User: The target is the flagellar export chaperone FliS from Gammaproteobacteria: MFTDDNPLTAYQHNAGAARIASASPQQLVVILLDHLLDELDCIESHIATRQLNSKGDSISKCLEILHVLDASLDIQNGGALAENLHQLYDFCCRRLLDANLRNQVAPLAEVRRVIIPLKEGWEGTRG

The starting nanobody is: ELQLVESGGGLVQAGGSLTVSCAASGFVSDISLSHWSRQAPGKERELVATINRRGRLIYADTVKGRFTISRDNAKNTLYLQMNSLKPEDTAMYYCARRPRTPNEFDYWGQGTQVTVSG

Structure prediction before any mutation:
Amino acid sequence: MFTDDNPLTAYQHNAGAARIASASPQQLVVILLDHLLDELDCIESHIATRQLNSKGDSISKCLEILHVLDASLDIQNGGALAENLHQLYDFCCRRLLDANLRNQVAPLAEVRRVIIPLKEGWEGTRG
Amino acid sequence: ELQLVESGGGLVQAGGSLTVSCAASGFVSDISLSHWSRQAPGKERELVATINRRGRLIYADTVKGRFTISRDNAKNTLYLQMNSLKPEDTAMYYCARRPRTPNEFDYWGQGTQVTVSG
């Protein structure tokens, strides 16, 4: 194995390739949110260790995940829920950009406070 | 409640090696990050190494290539193997675990002292 798995790449392949995918659309969202949370921890660690190039890479990965989640929203048919999710993803992107600019961890906590309950909500709809 | 107990610290000569460990007891259902930090006298606590739940490792530049973080999930124990120790590595070493909760408070151990002479 010469490269780490990229969950965004796996999500894009599944969404584009198969209607009989090995994961449901709900499962793919949970996978992406889970990887987003893991990458937030990496950003914090890179800030704490002053590894600013690696921090930038991790910020970019988080933004890509949020972009894919936002792009899969059905704004025209999803009503208030889709609009609310769009606003939450946009908020997370803005907080990530601020964390990146100022090398601060406090905005990452704000992102976690949005993403963790969102992931739990998706997990509960399966049960 | 989750409790963390570090052990294995001590006095070691410069250039030597030491492994510290952190045994966890109690229950927390979802730990997203485990890490070692250290605090030298009169200095702020600094992050040394992290391991996330997927096994991704991040090290401070000052220890990269000399220190290795690892874990044994069956024993619920976190390790830090320290090689090529320098006097500037002298510090109290703390293990910590971050639960995946909206209020991201880490659980911390009481620390184990590592002193590097020479």

Where does it sit?

Model: On a largely helical face of FliS, with acidic D34, D38, D41 and E44, an uncharged patch around C42 and S45, and a stretch bearing R112, R113, I116 and P117. Numbering is sequential along each chain, with no antibody scheme. All structures and binding effects here are computed, not measured.

User: What does the first step, L33→E in CDR1, do?

Model: Predicted affinity falls. The leucine rests against target D41, and glutamate puts a negative charge beside that acid, which probably repels it. Binder E104 also loses contact with target R112. The starting design remains the parent, the best so far, on which each step builds.

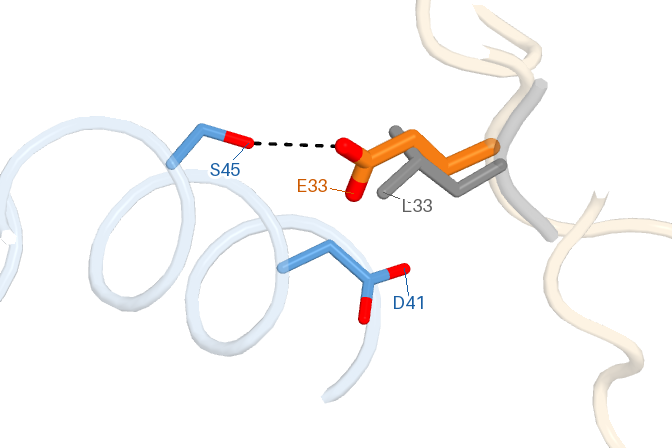
L33→E near target D41 and S45, with the old side chain gray, the new one orange and target residues blue. These views use one predicted model apiece and draw its polar contacts as dashes; only those that persist from model to model count as bonds in the text.

User: And S34→M + R56→N?

Model: Computed binding is essentially unchanged, so the parent stays. Neither residue at CDR1 position 34 steadily touches FliS. In CDR2, R56 pairs with target E39 and touches C42, but lies near positive K61. Asparagine gives all this up, perhaps shedding attraction and repulsion alike. Binder R54 also loses its hydrogen bond to target H35.

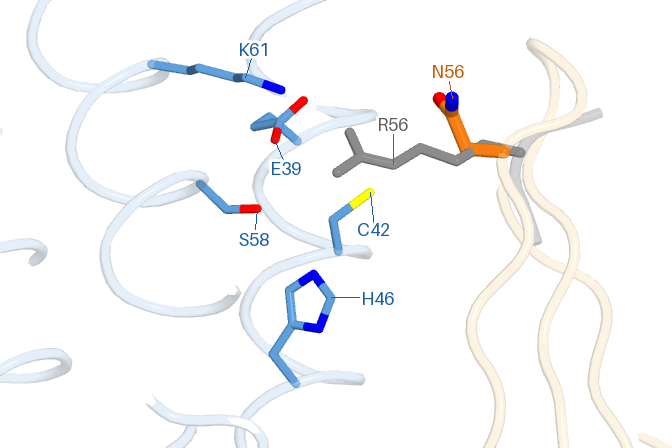
R56→N with target E39, C42 and K61.

User: What about P102→V in CDR3?

Model: This is expected to be a stronger binder, and it becomes the parent. Proline touches only target I116, whereas valine also reaches R113 and P117. It may cover this patch better, or removing proline may let the loop settle.

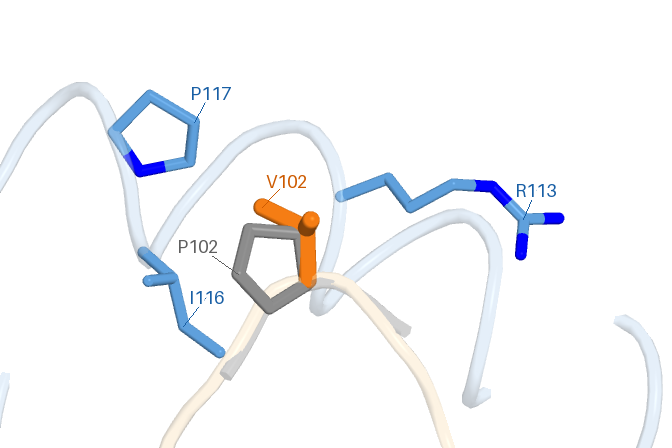
P102→V with target R113, I116 and P117.

User: How does R56→N + I58→T fare?

Model: Computed binding goes down, and neither mutation is kept. N56 touches target C42 without the E39 salt bridge, while T58 trades target C42 for T49. Binder T50 and N52 gain hydrogen bonds, to target S45 and the D38 backbone respectively. Losing isoleucine's nonpolar bulk may outweigh these, though the mutations are not separated.

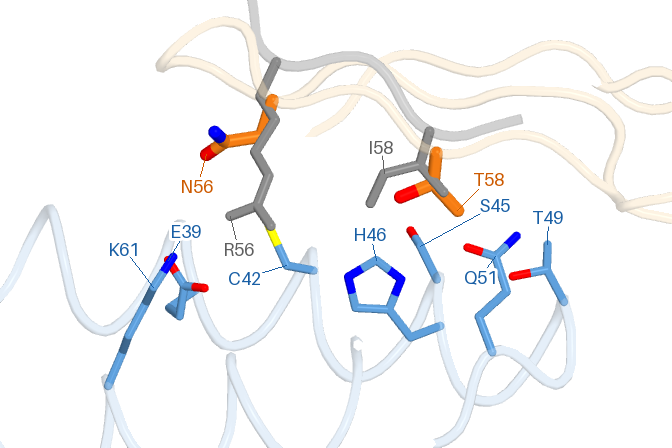
R56→N + I58→T with target E39, C42, S45, H46 and T49.

User: What happens with D30→N + E104→D?

Model: Predicted affinity rises, and both carry forward. Binder D30 only grazes target K119, and N30 has no lasting contact. In CDR3, the shorter acid stays against target A109 and switches its salt bridge from R113 to R112. That pairing may fit better, but either mutation could be responsible.

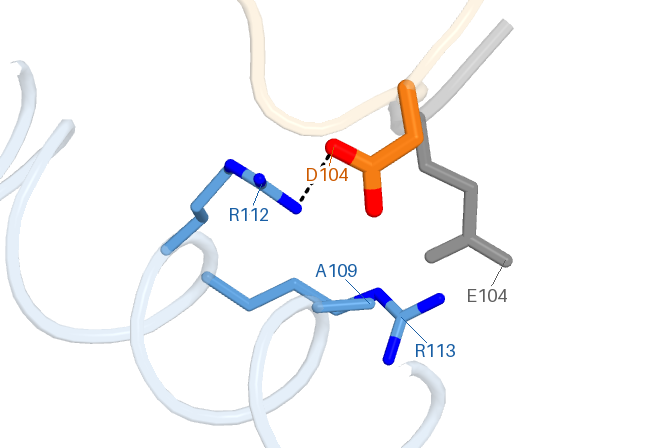
E104→D with target A109, R112 and R113.

User: And R54→G + I58→L, both in CDR2?

Model: Predicted affinity falls sharply, so the parent stands. Glycine removes R54's packing against target H35 and D38, along with its salt bridge to D38, and may loosen the loop. Leucine keeps target S45 and H46 but misses C42. Both losses could matter.

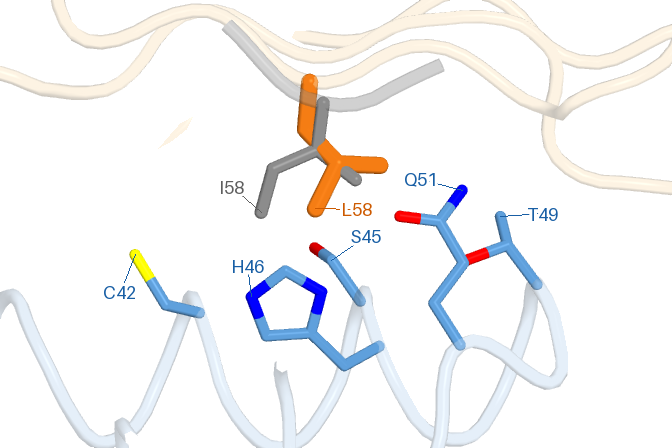
I58→L with target C42, S45 and H46.

User: What does R54→Y + R98→H give?

Model: It is expected to be a much weaker binder and is dropped. The parent's R54 pairs with target D38, and its R98, in CDR3, with target D41 and E44. The variant cannot be placed reliably, so its contacts are unknown. Losing two positive charges facing acids is a plausible cause.

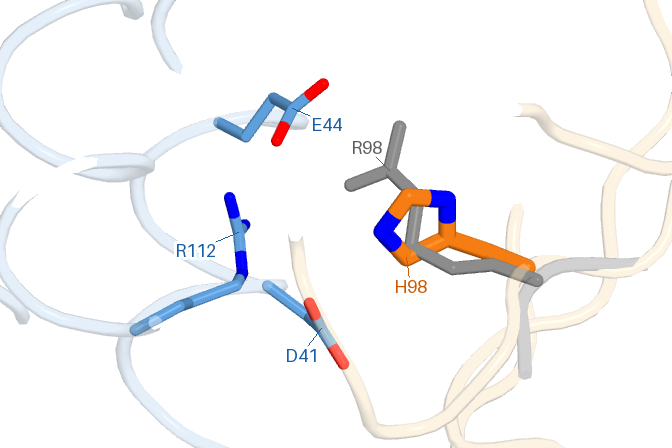
R98→H laid onto the parent's pose, with target D41, E44 and R112.

User: How about I58→Q + R100→F?

Model: Computed binding goes down steeply, leaving the parent in place. In CDR3, R100 forms salt bridges with target D34 and D38 and lies against L37 and I116. Phenylalanine cannot supply that charge, and glutamine makes binder position 58 polar. With no dependable binding geometry for the variant, these remain possible explanations.

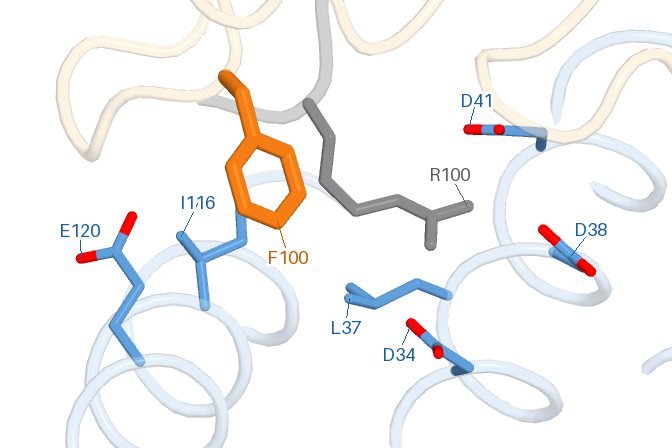
R100→F with target D34, L37, D38 and I116.

User: And R100→Y + V102→I?

Model: Predicted affinity falls a long way, and both are discarded. Tyrosine retains target L37 but loses I116 and the salt bridges. Isoleucine keeps target I116 and P117 but not R113, and binder R53 now approaches the like-charged target K119. The missing charge at 100 is a likely contributor, though not isolated here.

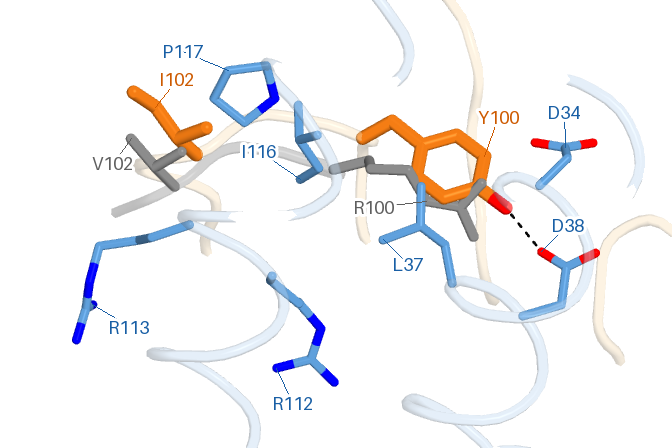
R100→Y + V102→I with target D34, L37, D38, R113, I116 and P117.

User: What comes of R56→N + L57→I?

Model: Computed binding goes up, making this the parent. N56 keeps target C42 while leaving both E39 and the repulsive K61. Binder position 57 has no persistent contact before or after. Binder T50 now packs against and hydrogen-bonds to target S45, and binder N52 bonds to the target's D38 backbone, although R98 loses its bridge to target D41.

CDR2 may be seated better. Yet the same hydrogen bonds appear with R56→N + I58→T, so they do not guarantee a gain, and the outcome of R56→N varies with its partner.

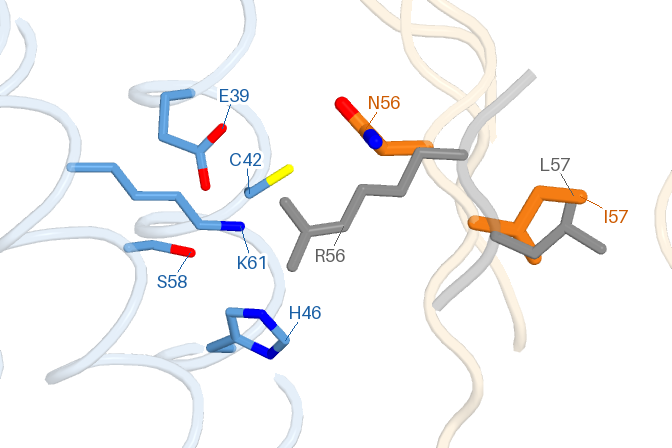
R56→N + L57→I with target E39, C42 and K61.

User: What about R53→Y + R100→Y?

Model: This is expected to be a far weaker binder, and it is set aside. In the parent, R53 pairs with target D38, and R100 with target D34, D38 and D41. No trustworthy pose emerges for the variant, plausibly because neutral rings cannot balance that cluster of acids.

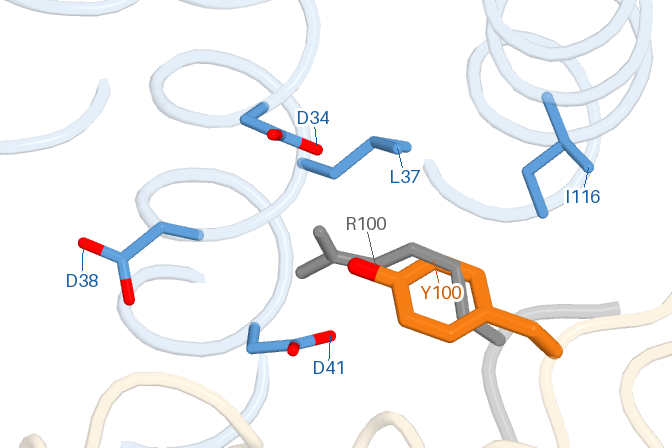
R100→Y with target D34, L37, D38, D41 and I116.

User: And R100→A alone?

Model: Predicted affinity falls greatly, so arginine stays. Alanine merely brushes target I116, losing the salt bridges and the L37 contact. Binder T50 and N52 lose their hydrogen bonds too. New bridges from binder R98 to target D41 and binder D104 to target R113 do not compensate. This step isolates R100, suggesting that it anchors the wider interface.

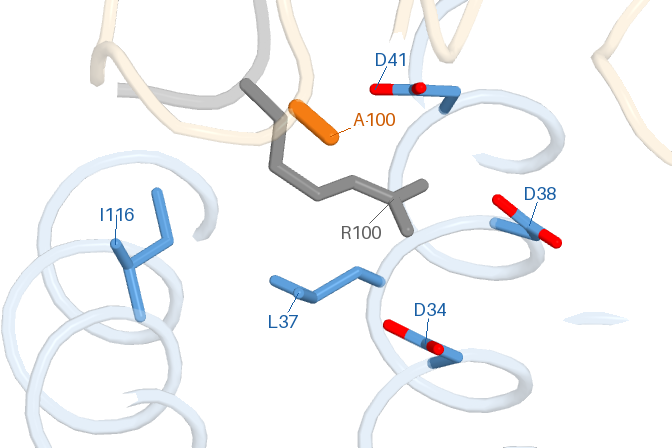
R100→A with target D34, L37, D38, D41 and I116.

User: What does T50→K do?

Model: Computed binding goes down heavily, and threonine is retained. In the parent it sits against target S45 and hydrogen-bonds to it. The variant's placement is too uncertain to read, but a long, charged lysine probably fits poorly there.

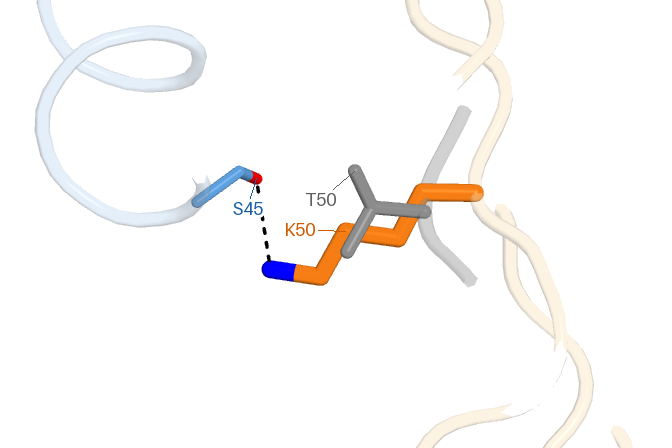
T50→K with target S45.

User: How does V102→Q compare?

Model: Predicted affinity holds about level, and the parent keeps valine. Glutamine still lies against target I116 and P117 but loses R113. That contact therefore seems dispensable, and valine's earlier gain may owe more to reaching P117 or replacing proline.

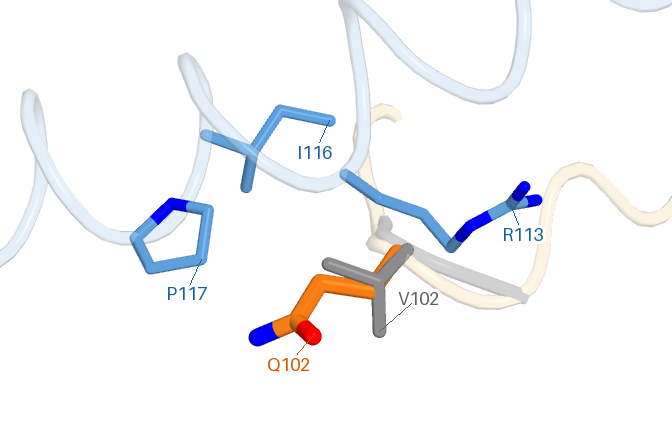
V102→Q with target R113, I116 and P117.

User: And T50→A + I58→K?

Model: It is expected to be a much weaker binder and is not adopted. Alanine lacks the hydroxyl that can bond to target S45, and lysine puts a charge where isoleucine covers target C42, S45 and H46. Either could disrupt this patch, but there is no reliable pose to show how.

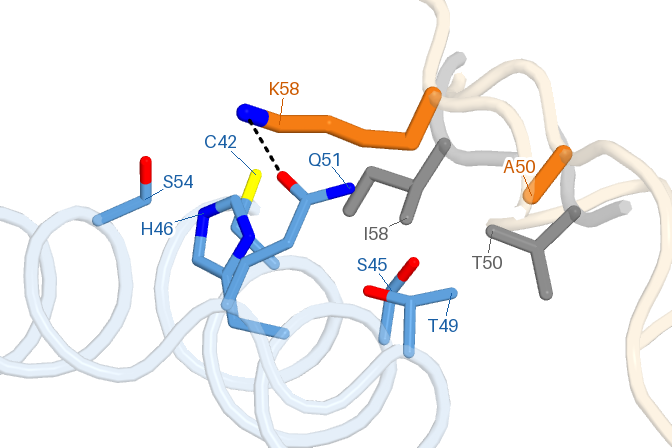
T50→A + I58→K with target C42, S45 and H46.

User: Which design is best overall?

Model: The one carrying D30→N + R56→N + L57→I + P102→V + E104→D: ELQLVESGGGLVQAGGSLTVSCAASGFVSNISLSHWSRQAPGKERELVATINRRGNIIYADTVKGRFTISRDNAKNTLYLQMNSLKPEDTAMYYCARRPRTVNDFDYWGQGTQVTVSG

Its predicted affinity is far above the starting design's, and its interface is modelled with confidence.

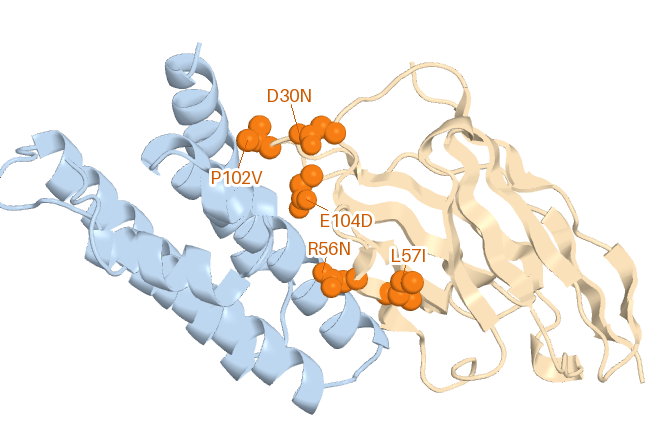
The final complex, with FliS pale blue, the nanobody pale orange and side chains that differ from the start as orange spheres.

User: So what does FliS want from a binder?

Model: The predictions favor positive charge facing its acids. Binder R100 is the clearest case, pairing with target D34, D38 and D41 while lying against L37 and I116. Binder R53, R54 and R98 also meet this acidic face, though evidence for them comes only from paired mutations.

Around target C42, S45 and H46, they favor a close fit from CDR2: a small hydrogen-bonding threonine at 50, nonpolar isoleucine at 58, and N56 together with I57. Binder L47 adds framework packing nearby, while binder S32, N52 and the Y59 backbone supply hydrogen bonds. In CDR3, valine or glutamine at 102 suits target I116 and P117, and D104, introduced alongside N30, pairs with target R112.

They disfavor an acid at binder position 33, lysine at 50, and alanine at 100. Every pair that puts an aromatic ring in place of an interface arginine, or replaces I58, also lowers computed binding.